# Side-chain changes in an antibody Fv modelled against an HxlR-type protein

The target is an HTH hxlR-type domain-containing protein from Enterococcaceae: METKKINYTLCPKFEKAFSILGKKWNGLIIDVLLEEHGQRFVELSKTIPMLSDRVLAERLKELEEEQIVKKEEHLYVLTDKGVALQESFASVKRWSEEWCDAKEA

The starting Fv is: VH: EVKLVESGGGLVQPGGSLKLSCATSGFDFGIYYMYWVRQNSEKRLEWVAFIAAGGKSKFYADIVKGRFTISRDNAKNTLYLQMSRLKSEDTAMYYCTRLTIQPVSPGLATSVLGDWGQGTLVTVSA VL: DIQMTQTTSSLSASLGDRVTISCRASQDISNTLNWYQQKPDGTVKLLIFYASNLQSGVPSRFSGSGSGTDYSLTISNLEQEDIATYFCQQSDDFRFTFGGGTKLEIL

The site spans target L33 to H37, where a helix runs into a loop, and a helical stretch from D80 to R94. Antibody residues are labelled heavy or light and numbered sequentially along each chain. All structures and binding outcomes here are computed, not measured. Each variant is compared with the parent, the best design up to that point.

## Heavy G55->F and L99->E

Computed binding goes down sharply, and the variant cannot be placed reliably. Heavy G55 in CDR-H2 only grazes target E35 and E36, and heavy L99 in CDR-H3 makes no consistent contact. Losing glycine's flexibility or adding charge near an acidic site could be responsible.

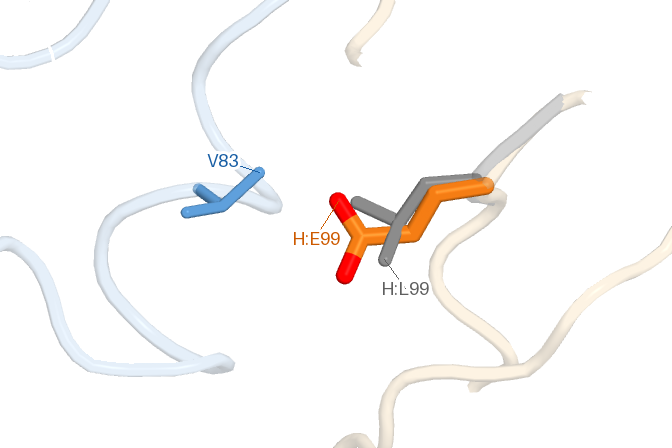
Heavy L99->E overlaid on the parent's pose near target V83, with the old side chain gray, the new one orange and the target blue. In every panel, a dashed line is a polar contact in that particular model; some don't hold up in repeat predictions, and the text doesn't count them.

## Heavy Y33->F and A109->P

Computed binding holds level, so the parent stays. Without its hydroxyl, heavy F33 in CDR-H1 loses the hydrogen bond to the target L33 backbone but still rests against H37. Heavy P109 in CDR-H3 presses on target D80 and K81, where alanine had little contact, so gain and loss may cancel.

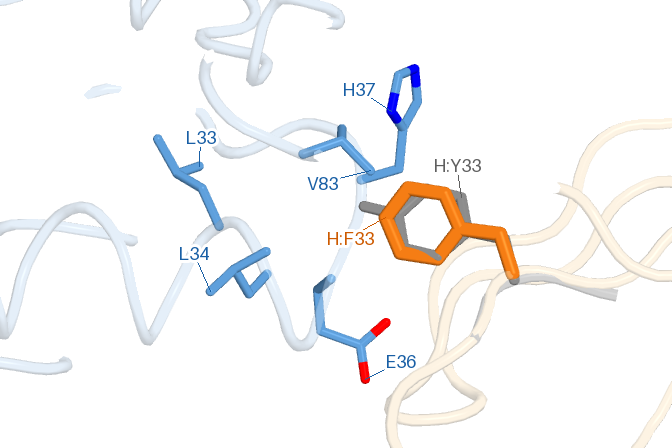
Heavy Y33->F with target L33, L34, E36, H37 and V83.

## Heavy S111->K and light F94->I

The pair sends computed binding far down and leaves the pose uncertain. In the parent, heavy S111 in CDR-H3 hydrogen-bonds to target D80 through backbone and side chain, while light F94 in CDR-L3 lies against H37 and V83. Lysine complements aspartate's charge but may be too long here.

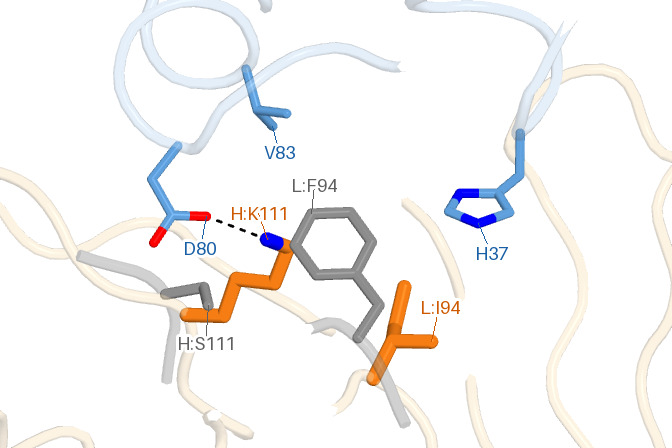
Heavy S111->K and light F94->I with target H37, D80 and V83.

## Heavy Y32->N and F59->Y

Computed binding goes up, and this variant becomes the parent. Heavy Y59 in CDR-H2 keeps phenylalanine's packing against target H37 and adds a hydrogen bond to its backbone. Heavy N32 in CDR-H1 gives up tyrosine's contact with target E87 and only brushes Q86. Heavy Y33 shifts from target H37 toward L34 and V83, and light F94 loses its packing.

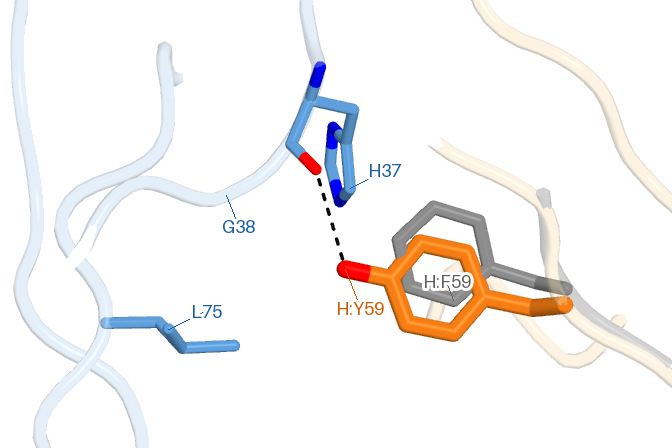
Heavy F59->Y with target H37, G38 and L75.

## Heavy L99->H and light F94->Y

With these changes computed binding goes up, and both are carried forward. Their own contacts do not explain it: heavy H99 merely skims target V83, and light Y94 loses phenylalanine's faint contact with H37. Heavy Y59 gains a hydrogen bond to the target H37 side chain, which suggests an indirect effect.

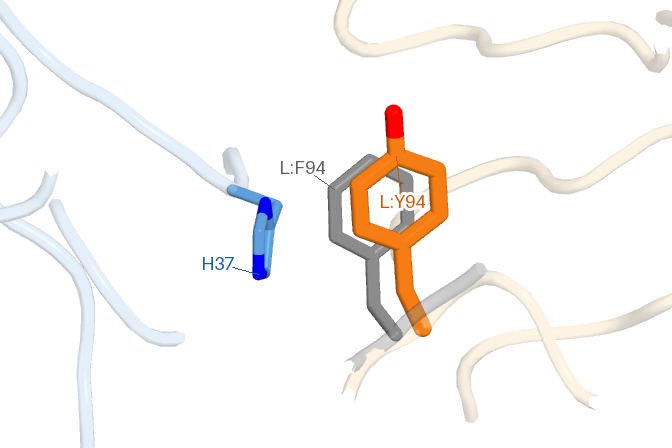
Light F94->Y with target H37.

## Heavy R98->Y and A109->I

Computed binding goes down steeply, with no dependable pose. Both CDR-H3 positions are marginal in the parent, heavy R98 near target E87 and heavy A109 near D80 and K81. Removing a positive charge or adding a branched side chain may disturb the loop.

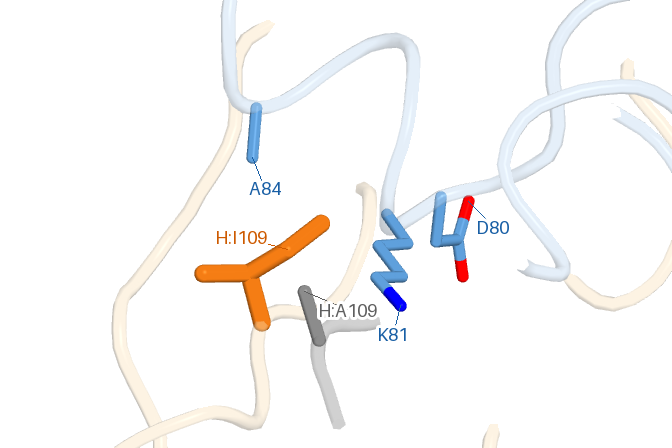
Heavy A109->I with target D80, K81 and A84.

## Heavy F50->V

This change alone takes computed binding far down, and no credible complex emerges. Heavy F50 in CDR-H2 sets its ring against target H37. Valine is also hydrophobic but probably too short to supply that surface.

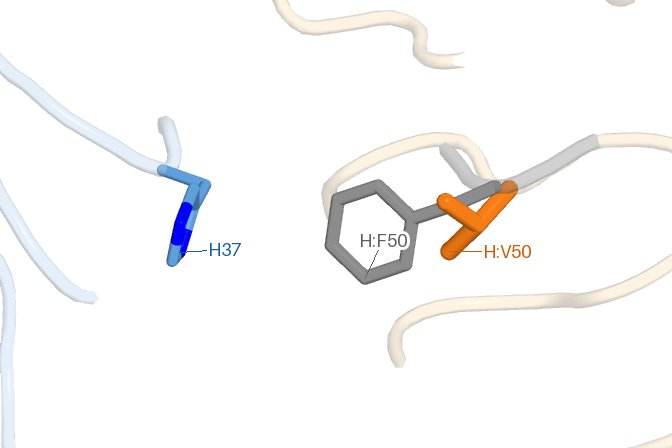
Heavy F50->V with target H37.

## Heavy D28->E

Computed binding is essentially unchanged, and the parent is kept. Either acid at this CDR-H1 position forms a salt bridge with target R94, whose flexible side chain presumably accommodates the extra length.

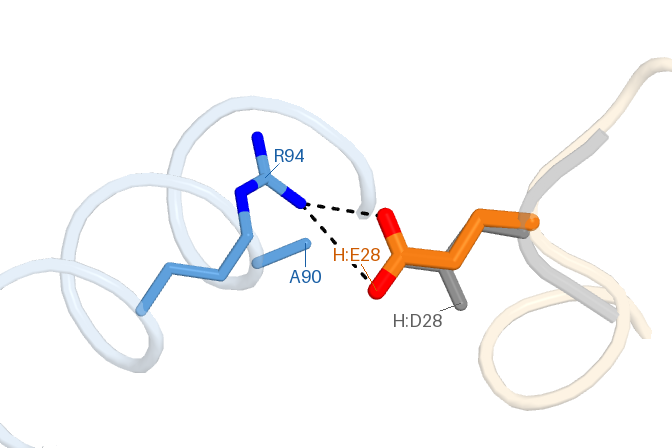
Heavy D28->E with target A90 and R94.

## Heavy N32->Y

Restoring tyrosine makes computed binding go up, giving a new parent. Where asparagine scarcely reaches target Q86, heavy Y32 lies against Q86 and E87 and hydrogen-bonds to E87. The earlier gain from heavy Y32->N with F59->Y therefore probably came from Y59.

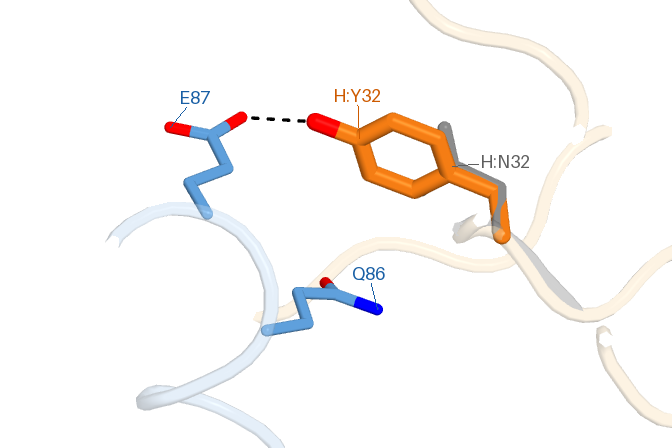
Heavy N32->Y with target Q86 and E87.

## Heavy D28->E and Y59->F

Here computed binding goes down. Heavy E28 keeps the salt bridge to target R94, while heavy F59 still touches H37 but cannot hydrogen-bond to it. New bonds from heavy Y33 to H37 and light Y94 to D80 do not compensate. Since heavy D28->E was neutral alone, the missing hydroxyl is the likelier cause.

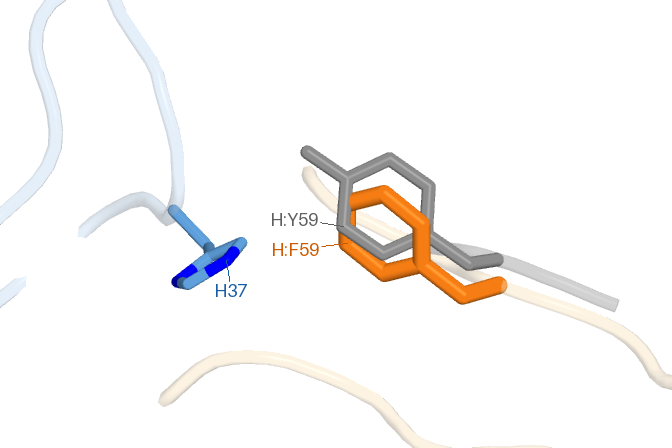
Heavy Y59->F with target H37.

## Heavy A53->S and light T32->K

Computed binding stays about the same, and neither change is retained. In CDR-H2, heavy A53's backbone hydrogen bond with target E35 gives way to one from serine to the L34 backbone, apparently an even trade. Light position 32 in CDR-L1 has no lasting target contact with either residue.

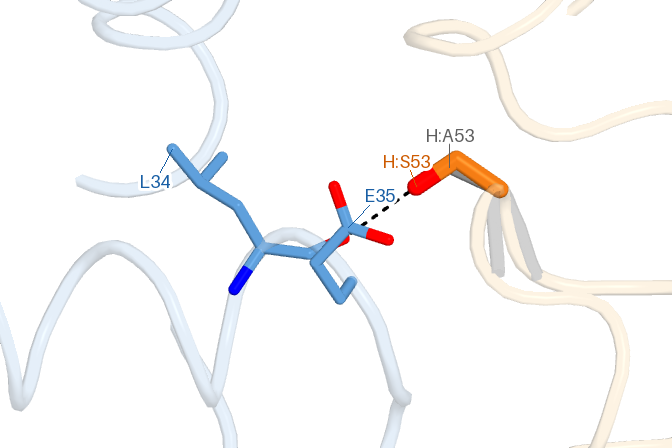
Heavy A53->S with target L34 and E35.

## Heavy I101->L and G107->E

The result is a large step down in computed binding, which these CDR-H3 contacts do not explain well. Heavy L101 covers target D80, V83 and A84 as isoleucine does, and heavy E107, like glycine, hardly meets K81. Elsewhere, heavy A53 loses its backbone bond to target E35. Altered loop shape is one possible cause.

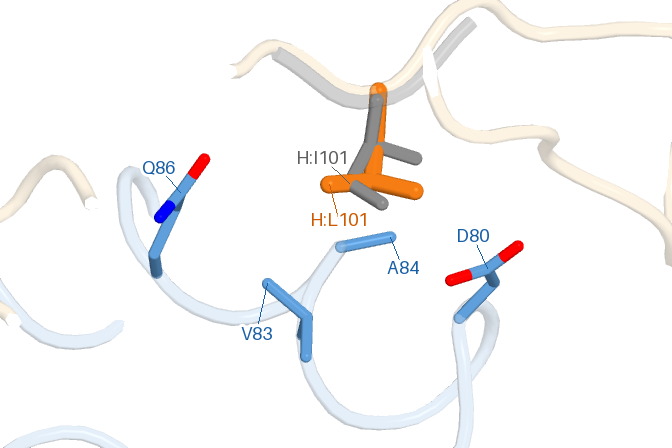
Heavy I101->L with target D80, V83, A84 and Q86.

## Heavy S111->I

Computed binding goes down markedly, and the Fv finds no well-defined position. Isoleucine lacks the hydroxyl that serine offers target D80 and would put a branched nonpolar group beside that carboxylate.

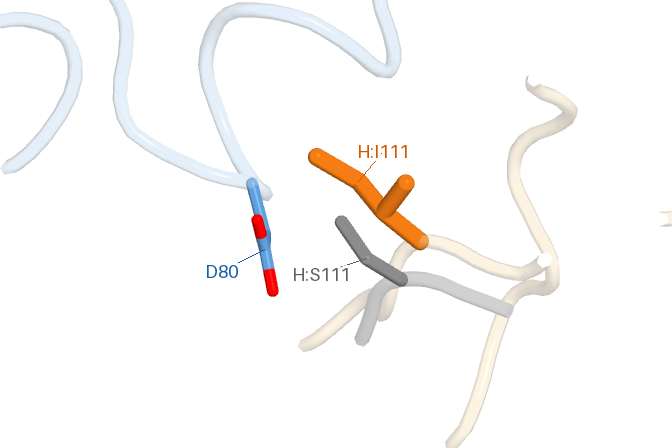
Heavy S111->I with target D80.

## Heavy S111->Y

With tyrosine, computed binding goes far down and the pose is unresolved. It has a hydroxyl, but on a long ring that probably cannot reproduce serine's bond to target D80. Together with the lysine and isoleucine variants, this suggests that small size matters here.

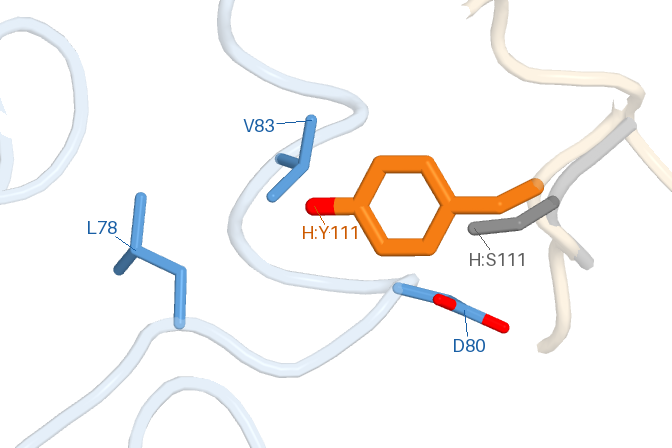
Heavy S111->Y with target L78, D80 and V83.

## Heavy A52->Y and K56->Y

For this CDR-H2 pair, computed binding goes down. Heavy Y52 extends alanine's contact with target E36 to H37, and heavy Y56 keeps lysine's packing and backbone bond to E36 without its positive charge. However, heavy F50 loses target H37, and heavy Y33 and A53 lose their bonds to the L33 and E35 backbones. The added rings may displace useful neighbours.

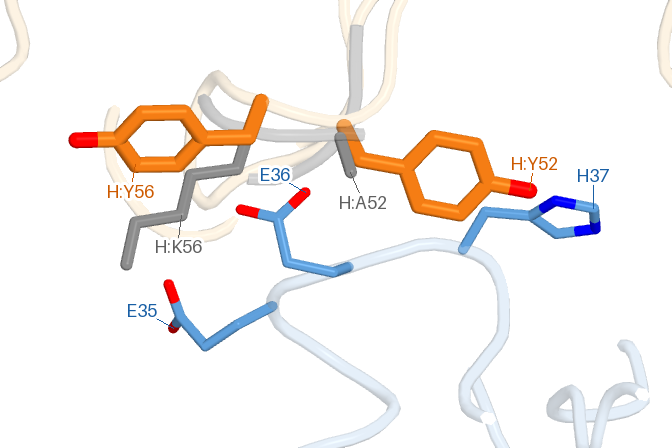
Heavy A52->Y and K56->Y with target E35, E36 and H37.

## Heavy F50->Y and G107->N

Computed binding goes down by a wide margin. Heavy Y50 keeps only a trace of phenylalanine's contact with target H37, and heavy N107 remains as peripheral to K81 as glycine. Heavy Y33 turns toward target H37, abandoning L33, L34 and V83. The new hydroxyl may drive this rearrangement, though losing glycine could also contribute.

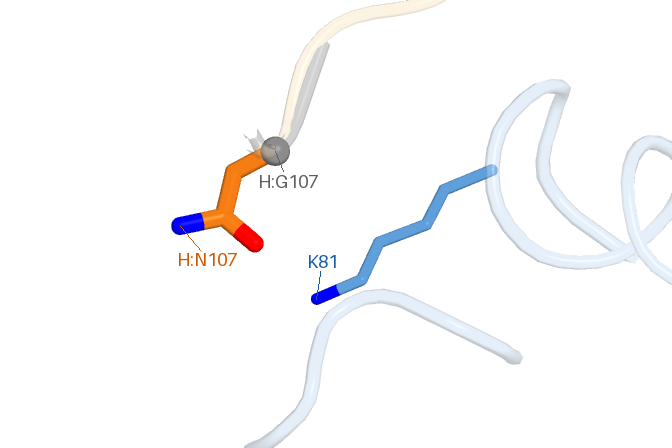
Heavy G107->N with target K81.

## The resulting design

The best design overall carries heavy F59->Y, heavy L99->H and light F94->Y, with heavy Y32 restored. Its computed binding is far above that of the start, and its interface is predicted with confidence.

Its sequence is: VH: EVKLVESGGGLVQPGGSLKLSCATSGFDFGIYYMYWVRQNSEKRLEWVAFIAAGGKSKYYADIVKGRFTISRDNAKNTLYLQMSRLKSEDTAMYYCTRHTIQPVSPGLATSVLGDWGQGTLVTVSA VL: DIQMTQTTSSLSASLGDRVTISCRASQDISNTLNWYQQKPDGTVKLLIFYASNLQSGVPSRFSGSGSGTDYSLTISNLEQEDIATYFCQQSDDYRFTFGGGTKLEIL

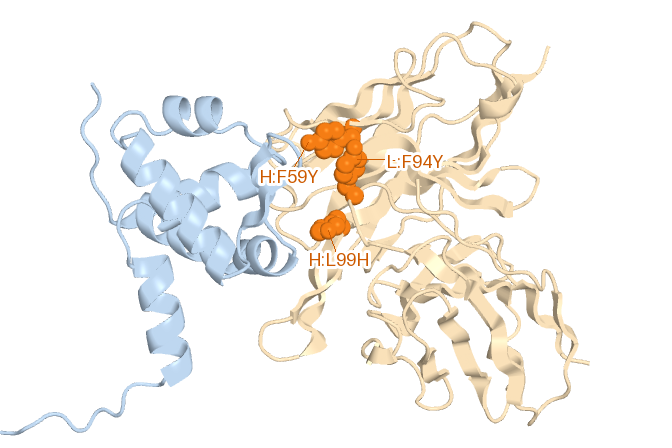
The final complex, with the target pale blue, the Fv pale orange and side chains that differ from the start as orange spheres.

## What the predictions favor

The heavy chain carries the modelled interface. At target H37, the predictions favor phenylalanine at heavy 50 for packing and tyrosine at heavy 59 for packing with hydrogen bonds. The compact stretch from heavy A52 to S57 holds target E35 to H37 largely through backbone bonds. Heavy Y33 bonds to the target L33 and L34 backbones, although an earlier variant tolerates phenylalanine there.

Along the helical stretch, target D80 favors a small hydrogen-bond donor, serine, at heavy 111, and heavy I101 supplies nonpolar packing across V83 and A84. Target Q86 and E87 favor tyrosine at heavy 32, beside heavy I31, while R94 accepts either acid at heavy 28. Heavy H99 and light Y94 help as a pair despite little direct contact.

The clearest things to avoid are bulk at heavy 111 and loss of the ring at heavy 50. On evidence from paired changes only, the predictions also disfavor tyrosine at heavy 50, added rings at heavy 52 and 56, and replacement of heavy G55, R98 or G107.